The starting design is a 94-residue helical minibinder that lays its third helix across its target, an aminoglycoside phosphotransferase domain-containing protein from Mycoplasmatota. All structures and binding effects described here come from computation rather than experiment.

Target: MKKIFKEGHMATVYVENDTAYKAYDDFYPEEWIDKEIYIHDILLEKTSLNVTKMYKTGAHEIKMPFLNQNTLDTGIDEKFDNVKLIDFVHLQTQINAYMALELENAHVVFKRWILMSQLGKDIKNIALDVLDNLEYKNHLCHFDYQPSHVVSFEKKYFVVDWIHAKLANPILDMASTYIILRLKSYKLAHQYLYKVIDMTDSKLEDIFKVVPLMAAIKMIETDDIFKHKVLTTLVFDPKNKVII

Starting binder: EEVASIDEIEAELDEVAGDDDMDAGTRNLRLIKLVKQLIFQAKRSKLSKARRKRLIRRLKVLARVLRRKYLNGEPDVRPLIRAIRRAIKELKKA

A model of the two together, with the target as the first chain:
């Protein structure tokens, strides 16, 4: 018998034995569900990343192995666990080392989204300037990478929620994660950045150069008024300390 | 003539929003009308807490879907998203 495990942003998750079922509303585009399955299949075929196999069970339902939801956010977000933060950053570098040929590139997608959006002219101009001056790369980027999307299961780390994945310059994925963490805590976001600098060849100033672009993209993706205030500040002043 | 029930409005929302063959501009205008009807009925109806939460969740998902469709080239959804936000606000009041 299926039991409701979690009511998510886009789907309800039901669990029966060791199987999870994601059920979507009827108006949710079936092609987006097919895309999520496709991304998982590419990752399973082309990478050594721990990713669940997804199976379509109806027009608006998929099934996959149930993970116990022991996510990294408890240790990182609340306790600032340095070991888990190191693991979290290391896993992102492993993700960004892959080049998947059959995913869309963020450069084209983000340019279209900015131009089509209802963002103010100033914000559009800042975001487009960053995008136009960014070195083009084809690395796997998650674009929703955060501690709650990393599950510790059977002594392995599984990454979930790949629907936003694209090919890009990895620095955009780092800026995306920085902003996600910045919306929670200035301290947490900066501890992440310092680990990234320490563990990679990335420079702090280069990450901050692309924060305005990724903040604008996140403004396009959400209607949350409080998030918009923080995101707007990050577009104009990415190093701002005060807003959280 | 008769005012549609919330169940009838929801059913029509699913049908219109899920119609891949409908012109997106026409779809958006029909959805605006349905969302306005939902606001009207939400003000007049005694909905359970569970029913209100489900409706709010579904409206939030619909707004996200519509925004992504707009970003992929469909007509401007601003009026529809504003109507959806008003419906969510009214459902939270009850």
């Amino acid at each position: 018998m299926k039991k409701i495990f979690k009511e998510g942003h886009m789907a309800t998750v039901y669990v029966e034995n060791d199987t999870a079922y994601k059920a979507y509303d009827d108006f949710y585009p079936e092609e987006w569900i097919d895309k999520e399955i496709y991304i998982h299949d590419i990752l399973l075929e082309k990478t050594s990343l721990n990713v669940t196999k997804m199976y379509k069970t109806g027009a608006h339902e998929i099934k996959m192995p149930f993970l116990n939801q022991n996510t990294l956010d408890t240790g990182i977000d609340e306790k600032f666990d340095n070991v888990k933060l190191i693991d979290f950053v290391h896993l992102q570098t492993q993700i960004n080392a892959y080049m998947a040929l059959e995913l869309e590139n963020a450069h084209v997608v983000f340019k279209r989204w900015i131009l089509m959006s209802q963002l103010g002219k100033d914000i559009k101009n800042i975001a487009l300037d960053v995008l136009d001056n960014l070195e083009y790369k084809n690395h796997l980027c998650h674009f929703d990478y955060q501690p709650s999307h990393v599950v510790s299961f059977e002594k392995k780390y599984f990454v979930v929620d790949w629907i936003h994945a694209k090919l890009a310059n990895p620095i955009l994925d780092m800026a995306s994660t920085y902003i996600i963490l910045r919306l929670k805590s200035y301290k947490l976001a900066h501890q992440y950045l310092y680990k990234v600098i320490d563990m990679t060849d990335s420079k702090l100033e280069d990450i901050f150069k692309v924060v305005p672009l990724m903040a604008a993209i996140k403004m396009i993706e959400t209607d949350d008024i409080f998030k918009h205030k923080v995101l707007t500040t990050l577009v104009f002043d990415p190093k701002n300390k005060v807003i959280i | 003539e008769e005012v549609a029930s919330i169940d009838e409005i929801e059913a029509e929302l699913d049908e219109v929003a899920g119609d891949d063959d409908m012109d997106a501009g026409t779809r958006n205008l029909r959805l605006i009308k349905l969302v306005k009807q939902l606001i009207f009925q939400a003000k007049r109806s005694k909905l359970s807490k569970a029913r209100r939460k489900r409706l709010i969740r579904r409206l939030k998902v619909l707004a996200r879907v519509l925004r992504r469709k707009y970003l992929n080239g469909e007509p401007d959804v601003r009026p529809l998203i504003r109507a959806i936000r008003r419906a969510i606000k009214e459902l939270k009041k009850a």

Along binder helix 3, Val61, Leu62, Val65 and Leu71 cover a hydrophobic stretch that includes target Met10, Phe27, Trp32 and Trp113. Around it, binder arginines form salt bridges with target Glu7, Asp25 and Asp223. Helices 1 and 4 add flanking contacts. Every substitution is made in the binder, and each design is compared with the current lead, the best so far.

The first design combines p.Arg58Tyr and p.Val61Lys and is much less likely to bind, by the model. Arg58 originally pairs with target Asp25, while Val61 rests against target Met10 and Phe27. The variant cannot be placed reliably, but removing a salt bridge while putting a charge in a nonpolar contact is a plausible cause.

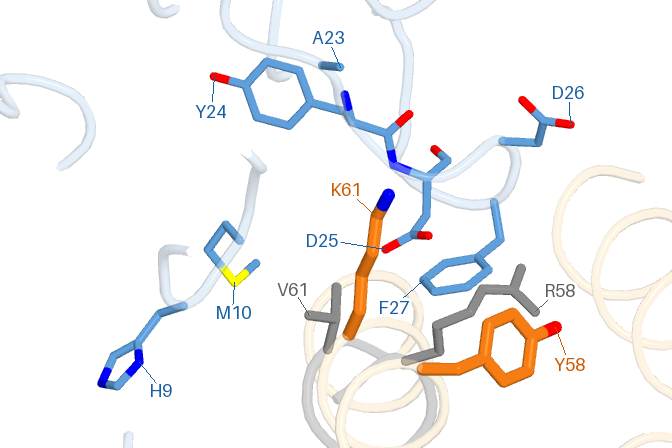
Substitutions p.Arg58Tyr and p.Val61Lys laid onto the earlier pose, with old side chains gray, new ones orange, and target residues, including Met10, Asp25 and Phe27, blue. Only one of the repeated predictions is pictured each time, with dashes for its possible hydrogen bonds; the description keeps to bonds found in a majority of the models.

With p.Arg68Phe, the modelled interaction gets stronger. The arginine touches only target Trp32, whereas the phenylalanine also reaches target Trp113 and Glu221, and binder Arg64 gains a hydrogen bond to that glutamate's backbone. An aromatic ring seems well suited to a site lined by two tryptophans. This becomes the current lead.

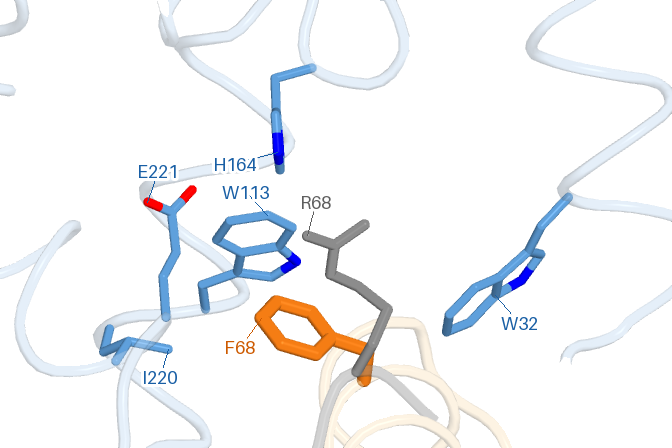
Substitution p.Arg68Phe among target Trp32, Trp113 and Glu221.

Together, p.Leu62Val and p.Lys69Leu are expected to hurt badly. Position 62 still meets target Phe27, and Leu69 lies against target Trp32, which the lysine only grazes. Binder Arg58 loses target Phe27, but binder Val65 gains it. These modest shifts do not explain so large a decline.

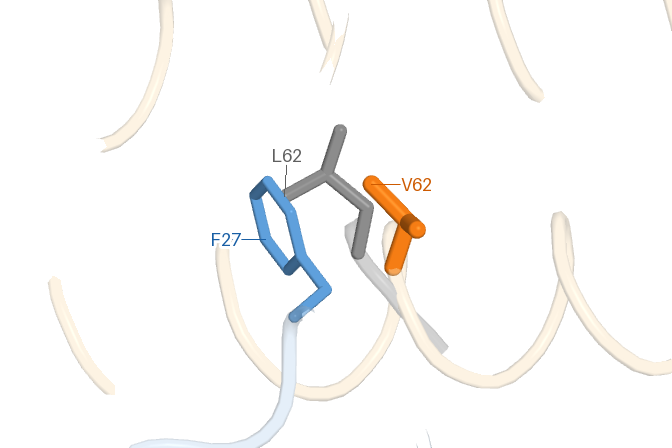
Substitution p.Leu62Val beside target Phe27.

A design with p.Ala17Ile and p.Phe68Trp is predicted to bind more weakly. Both larger side chains keep their predecessors' partners, but binder Arg64 loses its hydrogen bond to target Glu221. Extra bulk may disturb the fit, though neither substitution can be blamed alone.

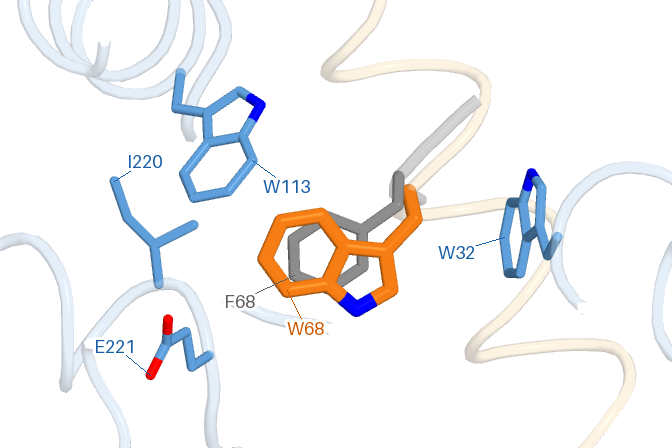
Substitution p.Phe68Trp with target Trp32, Trp113 and Glu221.

Pairing p.Phe68Leu with p.Leu71Tyr makes the modelled interaction much weaker. Leu68 keeps target Trp32 but gives up target Trp113 and Glu221. Tyr71 covers the same residues as the leucine it replaces, yet lacks its backbone hydrogen bond to target Arg112, perhaps because the larger ring displaces the main chain.

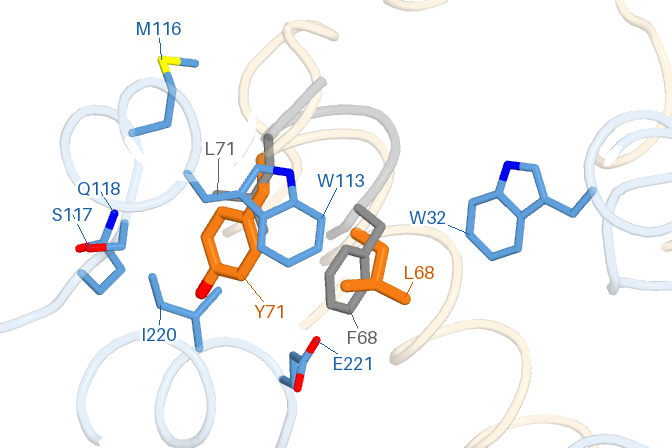
Substitutions p.Phe68Leu and p.Leu71Tyr near target Trp32, Trp113 and Met116.

On its own, p.Phe68Leu is expected to hurt. Again the leucine reaches only target Trp32, supporting the idea that a ring is needed to span both tryptophans. The decline is smaller than for the pair, which suggests that Tyr71 carries a cost of its own.

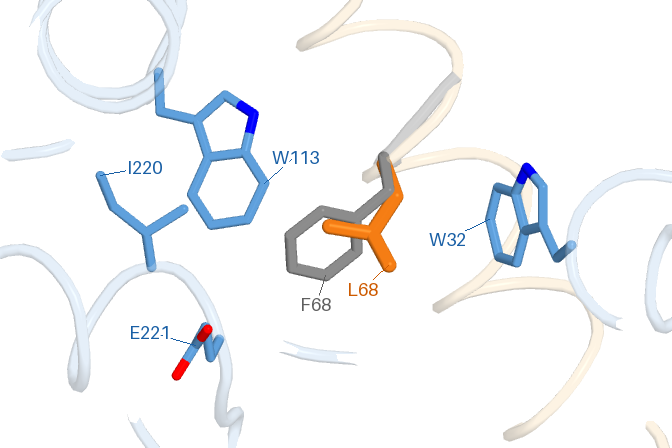
Substitution p.Phe68Leu near target Trp32, Trp113 and Glu221.

The p.Tyr70Val design is less likely to bind, by the model. Tyrosine lies against target Met116, which the shorter valine scarcely reaches, and binder Asn72 loses a hydrogen bond to target Trp113. Aromatic rings pack well with methionine, and valine probably offers too little surface.

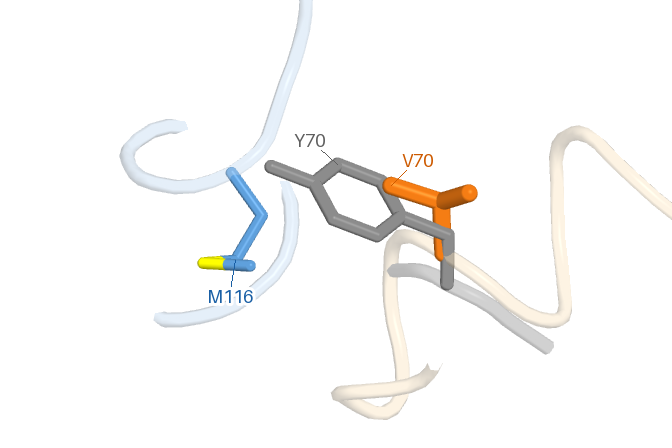
Substitution p.Tyr70Val beside target Met116.

After p.Lys69Asn, the binder is predicted to bind more weakly. Lysine brushes target Pro29 and Trp32, and asparagine only the latter. The long lysine chain may provide useful cover, but such light contacts leave the reason uncertain.

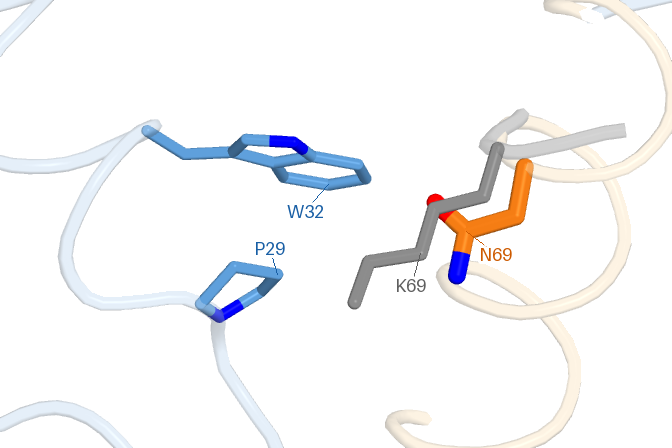
Substitution p.Lys69Asn next to target Pro29 and Trp32.

Combining p.Arg64Lys with p.Phe68Arg greatly weakens the modelled interaction. Arg64 rests on target Met10 and hydrogen-bonds to target Glu221, whereas Lys64 merely skims target His9 and Met10. Position 68 falls back to target Trp32 alone. Both losses may contribute, and keeping a residue's charge clearly need not keep its contacts.

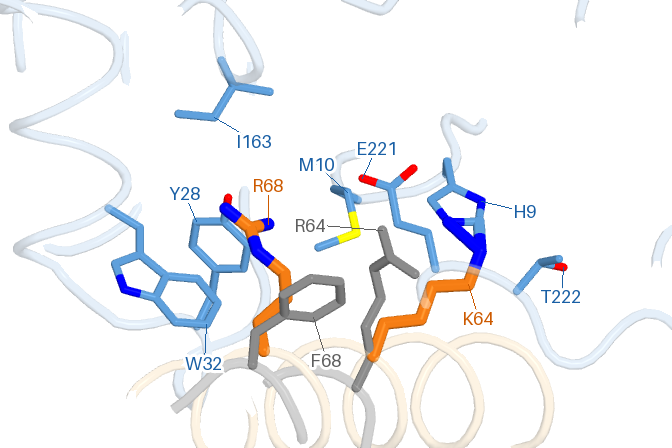
Substitutions p.Arg64Lys and p.Phe68Arg around target Met10, Trp32 and Glu221.

With p.Arg57Glu and p.Arg58Gln, the design is far less likely to bind, by the model. In the current lead, Arg57 hydrogen-bonds to the backbone of target Gly8, and Arg58 pairs with target Asp25. No dependable pose emerges for the variant, plausibly because a negative charge replaces two positive ones beside an acidic patch.

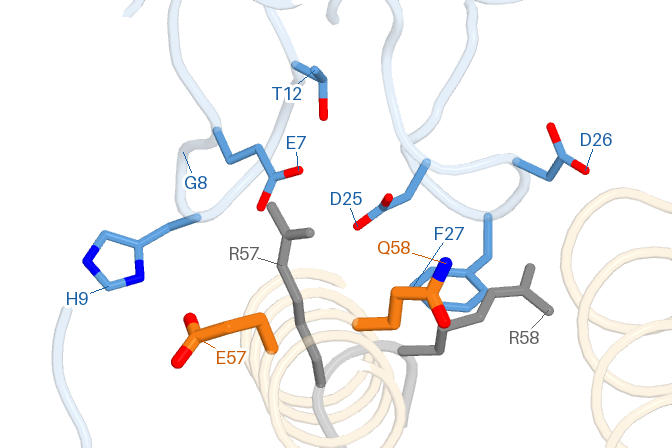
Substitutions p.Arg57Glu and p.Arg58Gln near target Glu7, Gly8 and Asp25.

The substitutions p.Arg58Ile and p.Leu62Tyr are jointly expected to hurt. Both new side chains keep contact with target Phe27, but isoleucine cannot form the salt bridge to target Asp25. Binder Arg57 takes over that pairing, which may cushion the loss.

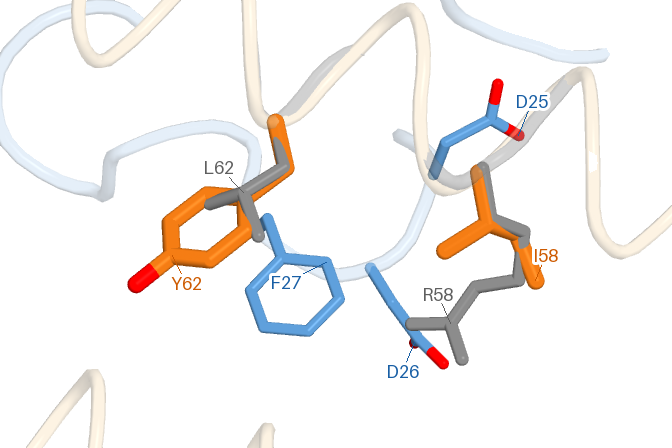
Substitutions p.Arg58Ile and p.Leu62Tyr by target Asp25, Asp26 and Phe27.

In helix 4, p.Arg85Phe gives a design predicted to bind much more weakly. A salt bridge with target Asp223 gives way to a glancing contact. A nonpolar ring cannot complement a carboxylate, so this site appears to call for positive charge.

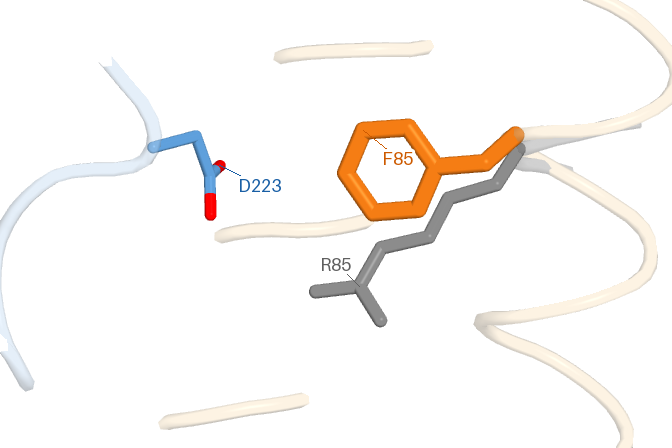
Substitution p.Arg85Phe beside target Asp223.

In helix 1, p.Ala17Met is expected to help. Both residues touch target Phe27, and binder Val65 regains a contact with target Tyr28. Flexible methionine may fit around the ring better than small alanine or branched isoleucine, although isoleucine was not tried alone. The current lead now carries Met17 and Phe68.

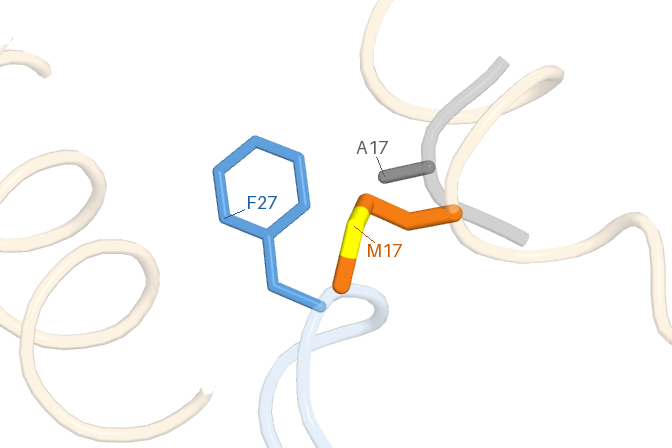
Substitution p.Ala17Met beside target Phe27.

Adding p.Arg64Phe and p.Pro79Lys yields a design predicted to bind more tightly. Phe64 gives up the hydrogen bond to target Glu221, keeps target Met10 and adds target Trp32, apparently extending the aromatic cluster. Position 79 has no consistent target contact before or after, but replacing proline could steady helix 4, so the credit cannot be assigned. Both substitutions join the current lead.

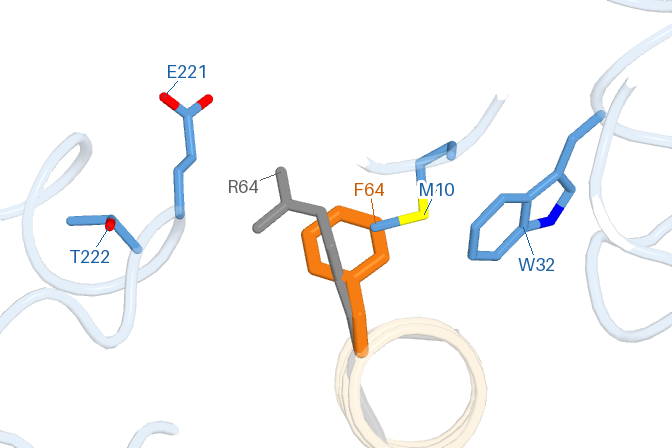
Substitution p.Arg64Phe with target Met10, Trp32 and Glu221.

The modelled interaction gets much weaker with p.Asn28Leu and p.Tyr70Lys. Neither residue at position 28 steadily engages the target, and Lys70 only grazes target Met116, where tyrosine packed. Binder Leu71 and Asn72 also lose their hydrogen bonds to target Arg112 and Trp113. The ring may help seat this end of helix 3, though Leu28 could act indirectly.

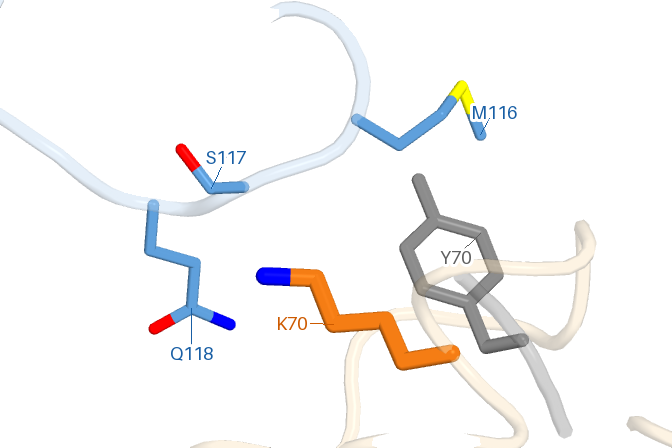
Substitution p.Tyr70Lys near target Met116, Ser117 and Gln118.

A design carrying p.Met17Arg and p.Tyr70Phe is far less likely to bind, by the model. Arg17 keeps target Phe27 and adds a hydrogen bond to the backbone of target Asp26, while Phe70 keeps target Met116. Binder Leu71, however, loses its bond to target Arg112. That loss accompanies other steep declines, but cannot be traced to either substitution here.

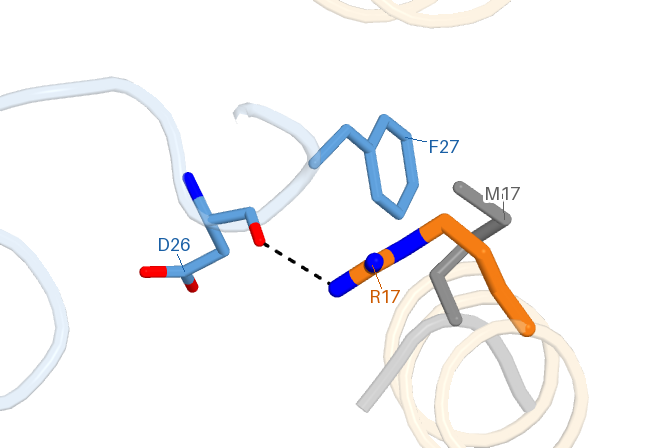
Substitution p.Met17Arg next to target Asp26 and Phe27.

Introducing p.Leu29Gln and p.Ala63Lys strengthens the modelled interaction. Neither original residue has a steady partner on the target. Now Gln29 hydrogen-bonds to target Gln118, and binder Lys63 and Lys36 both pair with target Asp223. These polar contacts seem to outweigh the departure of binder Leu13 and Met17 from target Phe27, and binder Asp14 no longer crowds the like charge of target Asp26. Both substitutions are kept.

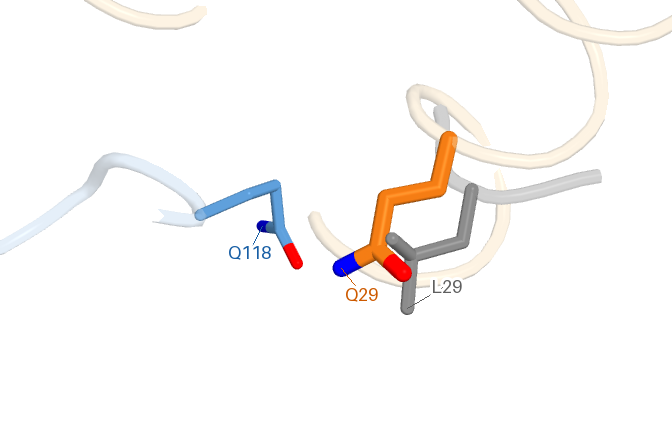
Substitution p.Leu29Gln beside target Gln118, with the old binder laid onto the new pose.

This last design is the best overall and is predicted to bind far more tightly than the start. It carries p.Ala17Met, p.Leu29Gln, p.Ala63Lys, p.Arg64Phe, p.Arg68Phe and p.Pro79Lys.

Final binder: EEVASIDEIEAELDEVMGDDDMDAGTRNQRLIKLVKQLIFQAKRSKLSKARRKRLIRRLKVLKFVLRFKYLNGEPDVRKLIRAIRRAIKELKKA

In its confidently modelled interface, binder Lys79, Leu80 and Ala83 lie against target Phe27, while binder Arg57 and Arg86 pair with target Asp25 and Asp26, respectively.

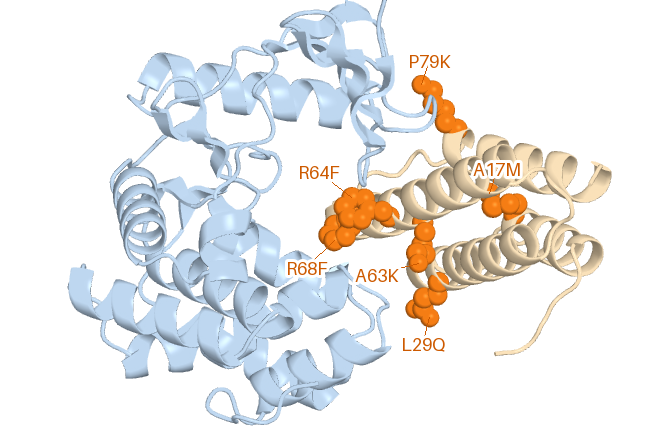
The final complex, with the target pale blue, the binder pale orange and side chains that differ from the start as orange spheres.

For this target, the predictions favor a hydrophobic face on binder helix 3: phenylalanines at 64 and 68 against the target's Met10, Trp32 and Trp113 patch, aliphatic residues at 61, 62 and 65, and Tyr70 and Leu71 against target Met116, with the backbone bond to target Arg112 intact. At the rim, they favor Lys69 and positive binder residues at 57 and 58 near target Asp25 and at 36, 63 and 67 near target Asp223, along with a hydrogen-bonding partner at 29 for target Gln118. They disfavor removing positive charge that faces these acidic sites, including binder Arg85, or giving up the rings at 68 and 70. Less certainly, since the evidence comes from paired substitutions, they argue against a charge at 61 and extra bulk at 68 or 71.